# Side-chain preferences at an antibody interface with ribosome-binding factor A

A loop arginine was the most distinctive residue of this site on bacterial ribosome-binding factor A. Both chains of the starting antibody Fv surrounded it, and charged helices lay alongside. All structures and binding effects described here were inferred by computation rather than observed.

Target sequence: MTRRTERINDLIREELSELLRRSVKDPRLQNFVTVTEVEVSPDLRYAKVFISVLGSEEEKHDVFKALESAGGFLRHELGERLGLRRIPELNFRRDDTMERADRIMRLLKQVNAGGDQGTTDEEPGEGTPEA

Starting Fv: VH: EVQLVQSGAEVKKPGESLKISCKGSGYNFTRFRIGWVRQMPGKGLEWMGDIHPIVEDITYSEKFKVQVTISADKSISTAYLQWSSLKASDTAMYYCARNAQVGGGRPAVGFAYWGQGTLVTVSS VL: DIVMTQTPLSLSVTPGQPASISCRSSQSLVNEYGSSYLHWYLQKPGQSPQLLIYKVSNRYSGVPDRFSGSGSGTDFTLKISRVEAEDVGVYYCSQYNPGSDTFGQGTKVEIK

A model of the two together, with the target as the first chain:
């Protein structure tokens, strides 16, 4: 991944986050989702969009259904905002990396705290302050 | 305020190289395409190509794509148009232009901001 | 490249009278979203071009409401309901698509 590609990823992430907050009618997309990462292909034809969703599994499913339904609108609006001549196709991906990373961090803290480890009070997401 | 300021007029001989500039200010330079438009003396507007500064996505008119090179230096908010070997037929006014900004400060297609023009004169 | 053809190429108008400029494209300008990126510019004598109308019918900021655009597909029109002395210059239509932009030849508008 180049610095150019990283800047494009950041631009798409920022603009898409704003679109979800302000332009999409569905409040589930405004308040309970976070765009965590964007990976644009080197040829700029495709963009993987990683979405973290607050809620139950049923609520997560409904959010992704709403995202797929809004995909054409979101792609069009990005094109208007980014000035790209061709608009990358958006592929929304569930981001459960934070949950997995948090589990690994809990395991590492138990080992690193030594042999006499009492109850550790760790929460998901605290173990990855950098993203 | 959005401004596009171009480099000064040029008088050149055929075969010489040239690089002219367009500096953007008053907006986020990396968010907007900069286009180049030629106007030969007494003639109409001709789109030559444009660049998206951060992506460096360059699109050329078929007429111009082997004639000129478009580039940008985002660190100094400047776009460039250059020739490796000028011809007398390159005598023209050259404008840079930036996309419109409409409703909510969003970019749109169409050139709303234009540089003052750079007159290039190529004579033997 | 899409060819943009303007008619007339020259127009002499009495102040206060309407004017109409036609722009025809060599192929449909309707994009995948149902929009047409057809724009109109005015270049006043000795000045850089200025945007008048974008996306067929939208007046750009500060453009008087005597200017209007219409059309679809391949046929587009710029109308000036009452021409004023400040409206003299050369009018251009243009199109944008993913591959290129193109301008019409221009229509010179003069006051008679």
């Amino acid at each position: 991944m180049t610095r150019r590609t990283e800047r494009i990823n950041d631009l798409i992430r920022e603009e898409l986050s704003e679109l979800l907050r302000r332009s999409v009618k569905d409040p589930r997309l405004q308040n309970f989702v976070t765009v965590t990462e964007v990976e644009v292909s080197p040829d700029l034809r495709y963009a993987k969009v990683f979405i973290s969703v607050l809620g139950s599994e049923e609520e997560k499913h409904d959010v992704f259904k709403a995202l797929e339904s809004a995909g054409g609108f979101l792609r069009h609006e990005l094109g208007e905002r980014l000035g790209l001549r061709r608009i990358p196709e958006l592929n929304f991906r569930r981001d459960d990396t934070m949950e997995r990373a948090d589990r690994i961090m809990r395991l590492l803290k138990q080992v690193n705290a030594g042999g006499d480890q009492g109850t550790t009070d760790e929460e998901p997401g605290e173990g990855t302050p950098e993203a | 305020e959005v401004q596009l300021v171009q480099s000064g007029a040029e008088v050149k001989k055929p075969g010489e190289s040239l690089k002219i500039s367009c500096k953007g200010s008053g907006y986020n330079f990396t968010r907007f395409r900069i286009g180049w438009v030629r106007q030969m003396p007494g003639k109409g507007l001709e789109w030559m190509g444009d660049i998206h500064p951060i992506v460096e996505d360059i699109t050329y008119s078929e007429k111009f794509k082997v004639q000129v090179t478009i580039s940008a230096d985002k660190s100094i908010s400047t776009a460039y148009l250059q020739w490796s070997s000028l011809k007398a037929s390159d005598t023209a006014m050259y404008y840079c232009a930036r996309n419109a900004q409409v409703g909510g400060g969003r970019p749109a297609v169409g050139f709303a901001y234009w540089g003052q023009g750079t007159l290039v004169t190529v004579s033997s | 490249d899409i060819v943009m053809t303007q008619t007339p190429l020259s127009l002499s108008v009495t102040p206060g009278q309407p004017a109409s400029i036609s722009c025809r494209s060599s192929q449909s300008l309707v994009n995948e979203y149902g929009s047409s990126y057809l724009h109109w510019y005015l270049q006043k004598p000795g000045q850089s071009p200025q945007l008048l109308i974008y996306k067929v019918s939208n007046r750009y900021s500060g453009v008087p409401d005597r200017f209007s655009g219409s059309g679809s597909g391949t046929d587009f029109t710029l109308k000036i309901s009452r021409v004023e002395a400040e409206d003299v210059g050369v009018y251009y239509c243009s199109q944008y698509n993913p591959g290129s932009d193109t301008f019409g030849q221009g229509t010179k508008v003069e006051i008679k």

Numbering is sequential along each chain. Binder residues are marked VH or VL, and unmarked residues belong to the target. Each variant was made from, and compared with, the best design so far, termed the incumbent.

## The VH loops, from Arg4 to Arg85

VH Arg106Lys replaced a CDR-H3 arginine that formed a salt bridge with Glu15. The mutation made predicted binding essentially no different and was not kept. The lysine paired with Glu80 instead, apparently exchanging one acidic partner for another.

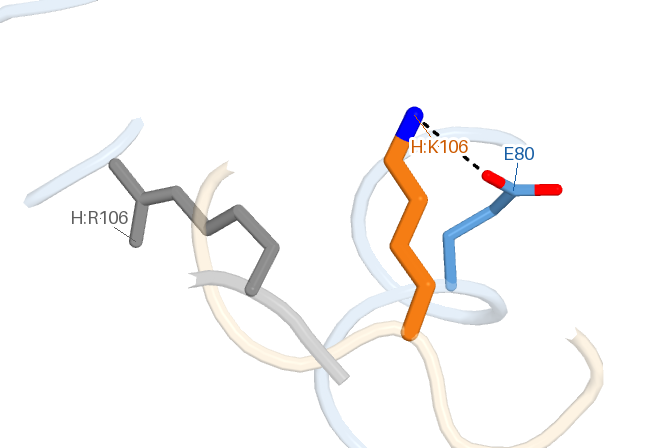
VH Arg106Lys beside Glu80, with the old binder laid onto the new pose, the old side chain gray, the new one orange and target residues blue. These views use one predicted model apiece and draw its polar contacts as dashes; only those that persist from model to model count as bonds in the text.

VH Arg33Asp reversed the charge of a CDR-H1 residue that hydrogen-bonded to the Gly83 backbone and lay against Gly83 and Arg85. With this change, binding would probably be severely compromised, so the incumbent stood. No reliable pose emerged. The arginine's reach and hydrogen bond may have outweighed any repulsion from Arg85.

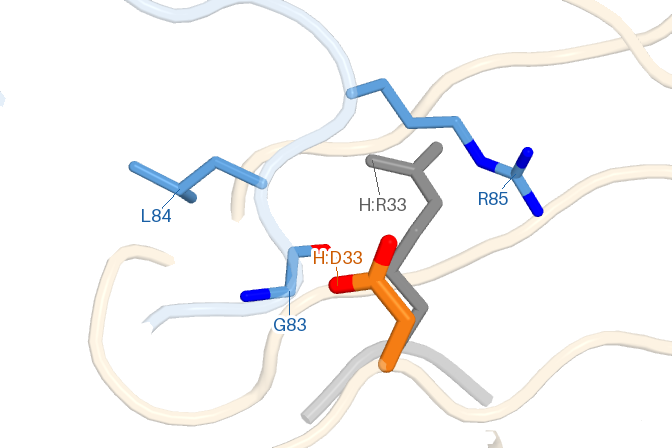
VH Arg33Asp with Gly83, Leu84 and Arg85.

VH Ile54Tyr enlarged a CDR-H2 residue that only grazed Arg7. The mutant looked like an improvement in the predictions and became the incumbent. The tyrosine rested against Arg7 and hydrogen-bonded to it through its own backbone, while VH Arg31 gained a salt bridge with Glu14. A flat ring plausibly offered Arg7 a broader surface.

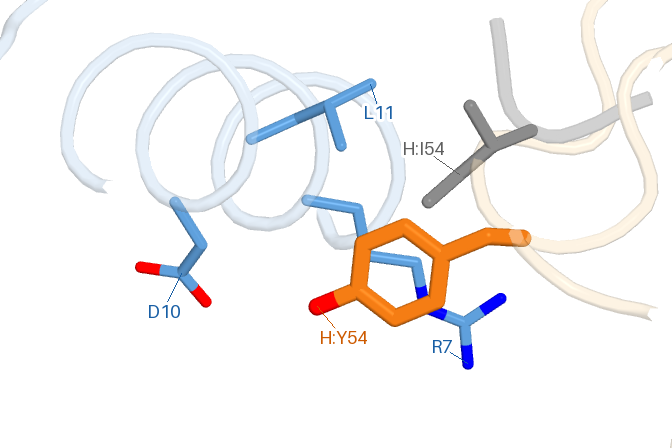
VH Ile54Tyr with Arg7, Asp10 and Leu11.

VH Asp57Glu lengthened an acid paired with Arg4. This left computed binding about the same, and the aspartate stayed. Glutamate preserved the bridge and added packing against Arg4, suggesting that either length served. New bridges from VH Arg106 to Glu15 and Glu18 brought no evident benefit.

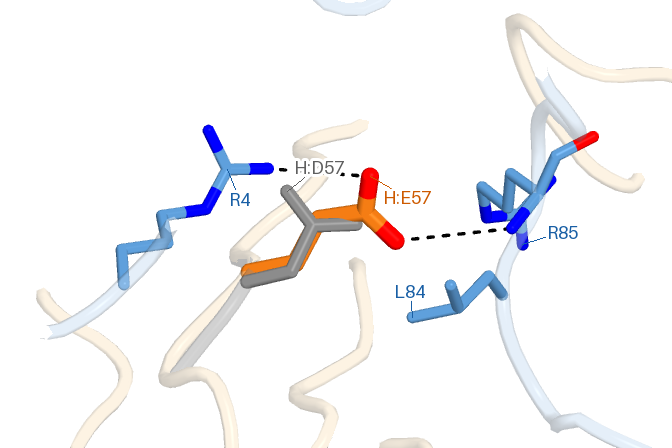
VH Asp57Glu with Arg4, Leu84 and Arg85.

## The VL and CDR-H3 contacts from Glu80 to Arg86

VL Tyr37Gly and VL Pro98Glu together removed a hydrogen-bonding partner of Glu80 and a ring lying against Arg85 and Arg86. Binding would probably suffer with this pair, which was set aside. The glycine made no lasting contact, whereas the glutamate bridged to Arg86. Losing the tyrosine may have cost more than the bridge returned, although neither mutation was examined alone.

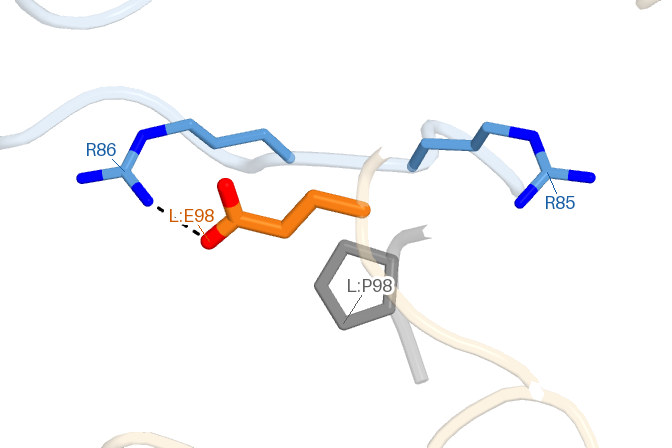
VL Pro98Glu with Arg85 and Arg86.

VL Asn97Leu altered a CDR-L3 residue whose backbone hydrogen-bonded to Arg85. The modelled mutant looked like a step backward and was dropped. The pose shifted, the bond disappeared, and VL Pro98 left Arg86. Since leucine has the same backbone, the asparagine side chain may have helped shape the loop.

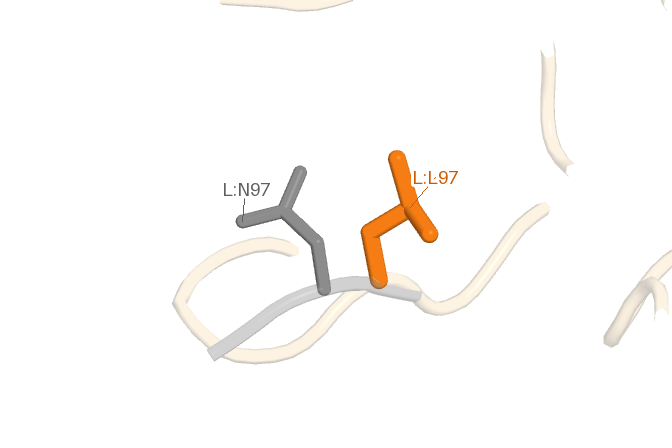
VL Asn97Leu, with no target residue near enough to be drawn.

VH Pro107Asp introduced an acid where proline had brushed Glu80. It made no appreciable difference to predicted binding and was not adopted. The aspartate only skimmed Glu80, Gly83 and Leu84, apparently finding no partner for its charge.

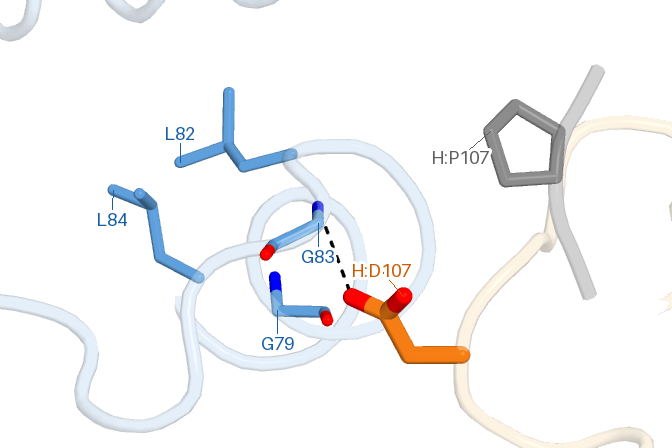
VH Pro107Asp with Gly79, Leu82, Gly83 and Leu84, the old binder overlaid on the new pose.

## The N-terminal helix and the Arg85 loop

VH Arg31Pro removed the salt-bridge partner of Glu14. If it were adopted, binding would probably be weakened, so the arginine stayed. Proline held no steady contact, consistent with this acidic stretch of helix favoring a long, positive side chain, though backbone restriction could also have mattered.

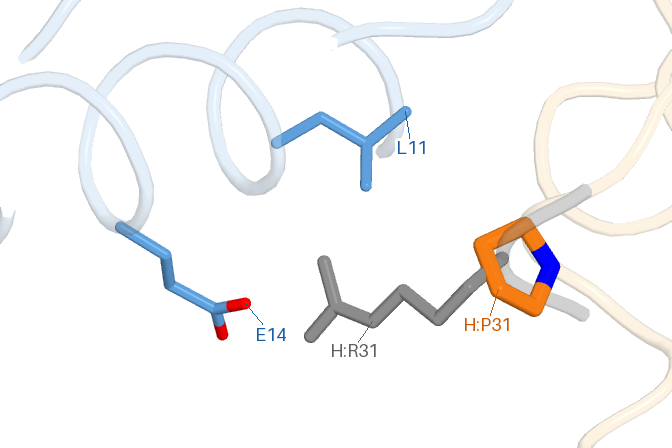
VH Arg31Pro with Leu11 and Glu14.

VL Ser100Gly trimmed a residue at the edge of Arg85. In the predictions it looked like a wash, and serine was retained. Glycine remained equally peripheral. VH Thr59 lost its packing against Arg85 and VL Tyr96 its hydrogen bond to that residue's backbone, suggesting that neither contact was decisive.

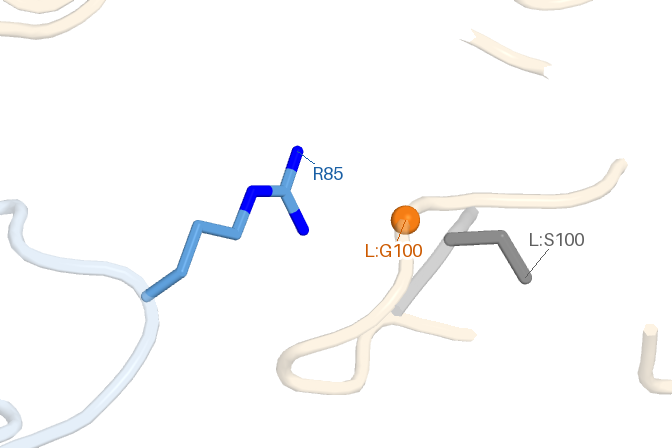
VL Ser100Gly beside Arg85.

VH His52Lys was combined with VH Ala108Asn. The histidine had lain against Gly83 and hydrogen-bonded to the Leu82 backbone, while the alanine scarcely reached Glu80. The pair made predicted binding weaker and was rejected. Lysine preserved both contacts and reached Leu11, and asparagine stayed marginal, but VH Tyr54 lost its backbone bond to Arg7. CDR-H2 may have been displaced, though neither mutation could be singled out.

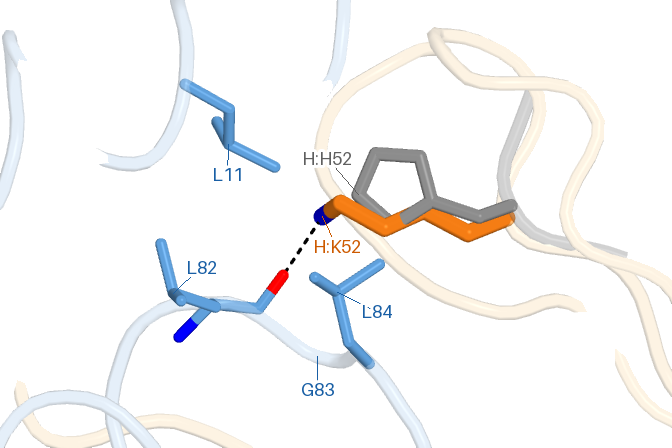
VH His52Lys with Leu11, Leu82, Gly83 and Leu84.

VH Glu56Trp put a bulky ring in place of an acid paired with Arg7. Binding would probably be little affected, and the incumbent remained. Tryptophan merely grazed Arg4, but VH Arg106 gained a bridge to Glu77 and packing against Glu80, perhaps offsetting the loss.

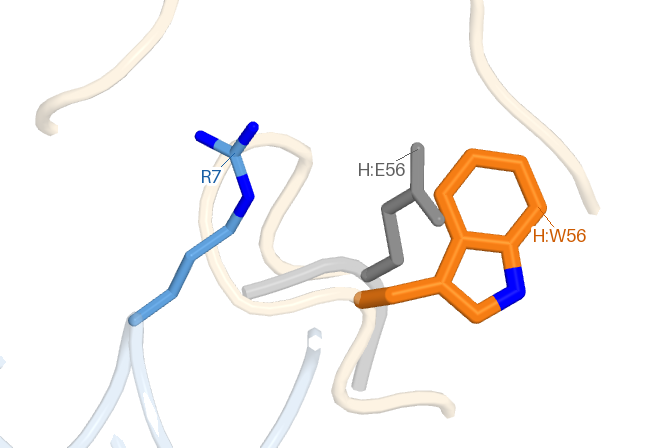
VH Glu56Trp beside Arg7.

## The helix from His76 to Arg81

VH Val109Lys and VL Ser35Tyr changed two residues without stable target contacts. The double mutant looked like an improvement in predicted binding, and both mutations were carried forward. Lysine hydrogen-bonded to the Gly79 backbone, while tyrosine lay against His76 and hydrogen-bonded to His76 and Glu80. VH Arg106 also bridged to Glu77. The longer side chains probably spanned empty gaps, but their separate contributions were unresolved.

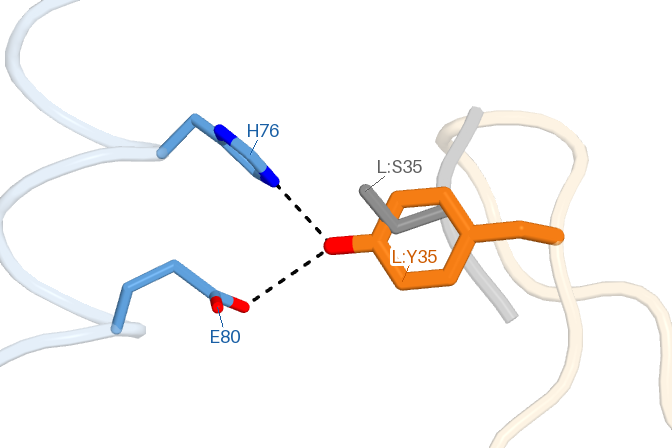
VL Ser35Tyr with His76 and Glu80.

VH Pro107Thr replaced the proline, now in faint contact with Glu80 and Arg81. This made predicted binding stronger, and the variant became the incumbent. Threonine formed a main-chain hydrogen bond with the Glu80 backbone, and the backbone of VH Gly104 bonded to Arg81. Supplying the amide hydrogen that proline lacks may have helped. Aspartate had supplied it without benefit, however, so the neutral side chain or the intervening mutations probably mattered too.

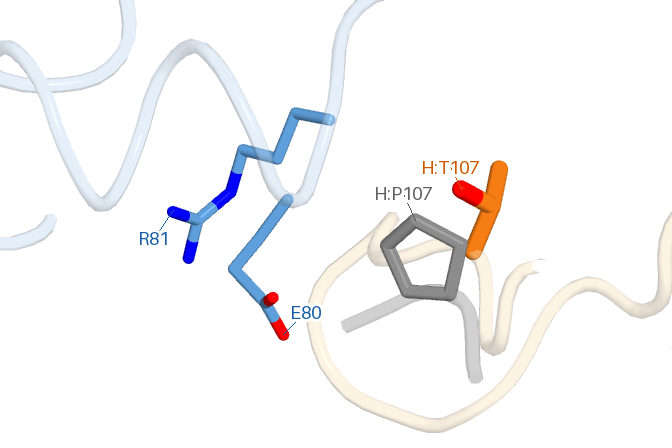
VH Pro107Thr with Glu80 and Arg81.

VH Gly105Lys added a side chain where glycine had hardly met Glu80 and Arg81. If it were included, binding would probably be much the same, and glycine was kept. Lysine lay along both residues and bridged to Glu77, but VH Arg106 lost its own Glu77 bridge and VH Gly104 its bond to Arg81. Neighbors seemed largely to have traded contacts.

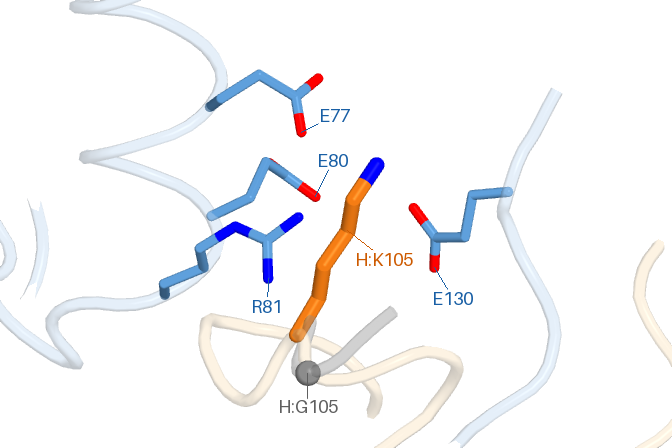
VH Gly105Lys with Glu77, Glu80 and Arg81, the old binder overlaid on the new pose.

## The VH contacts at Arg7 and Gly83

VH Tyr54Phe removed the hydroxyl from a residue that now touched Arg7 and Leu11 and hydrogen-bonded to Asp10. The modelled mutant looked about even with the incumbent, which stood. Phenylalanine kept only the packing and backbone bond with Arg7, implying that the ring mattered more than the hydroxyl.

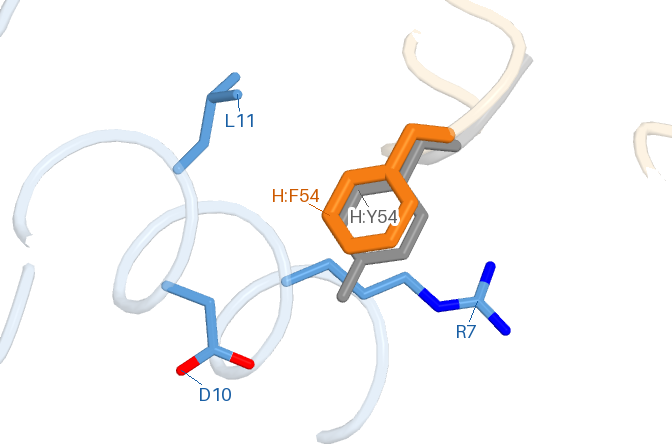
VH Tyr54Phe with Arg7, Asp10 and Leu11.

VH Arg33Lys and VH His52Gln altered two residues resting against Gly83, of which the arginine also bonded to its backbone and touched Arg85. Together they made predicted binding far weaker and were discarded. Both replacements still met Gly83, but that hydrogen bond and the Arg85 packing vanished, as did the bond from VH Lys109 to Gly79. Alongside VH Arg33Asp, this suggested a need for arginine itself, although the glutamine may have shared responsibility.

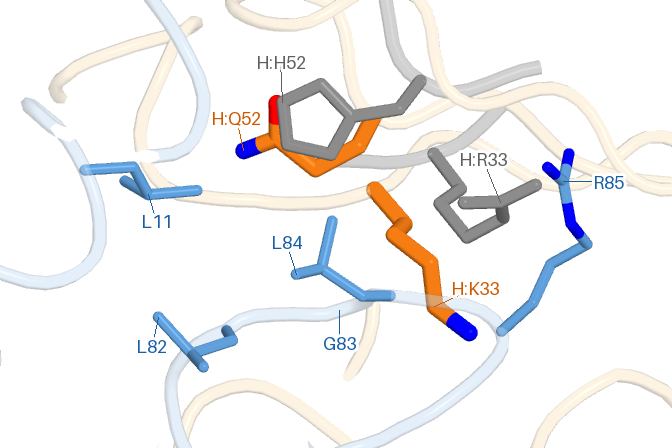
VH Arg33Lys and VH His52Gln with Leu11, Leu82, Gly83, Leu84 and Arg85.

## The interface as a whole

The best design carried VH Ile54Tyr, VH Pro107Thr, VH Val109Lys and VL Ser35Tyr. It was predicted to bind far better than the starting Fv, through a confidently modelled interface.

Final Fv: VH: EVQLVQSGAEVKKPGESLKISCKGSGYNFTRFRIGWVRQMPGKGLEWMGDIHPYVEDITYSEKFKVQVTISADKSISTAYLQWSSLKASDTAMYYCARNAQVGGGRTAKGFAYWGQGTLVTVSS VL: DIVMTQTPLSLSVTPGQPASISCRSSQSLVNEYGYSYLHWYLQKPGQSPQLLIYKVSNRYSGVPDRFSGSGSGTDFTLKISRVEAEDVGVYYCSQYNPGSDTFGQGTKVEIK

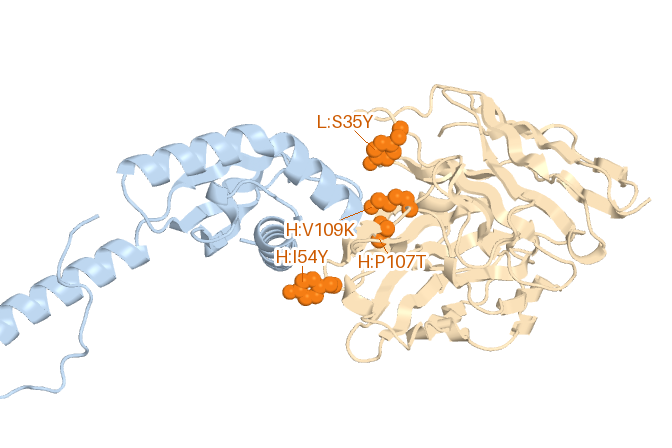
The final complex, with the target pale blue, the binder pale orange and side chains that differ from the start as orange spheres.

At the target's loop, the predictions favored enclosing Arg85 with the acids VH Asp50 and VL Asp101 and the rings of VH Trp47 and VL Tyr96. They also favored keeping VL Asn97 beside it, and VH Arg33 and VH His52 at Gly83. The N-terminal helix was best served by an aromatic residue at VH 54, against Arg7, and by VH Arg31 facing Glu14 and Glu15. Around His76, Gly79 and Glu80, the preferred design offered hydrogen-bond donors and positive charge through VL Tyr35, VL Tyr37, VL Lys55 and VH Lys109, with a backbone bond from VH Thr107.

The predictions argued most strongly against variants lacking VH Arg33. They also disfavored proline at VH 31, leucine at VL 97, and the paired changes that removed VL Tyr37 or VH His52. Extra charge or bulk that merely redistributed contacts offered no expected advantage.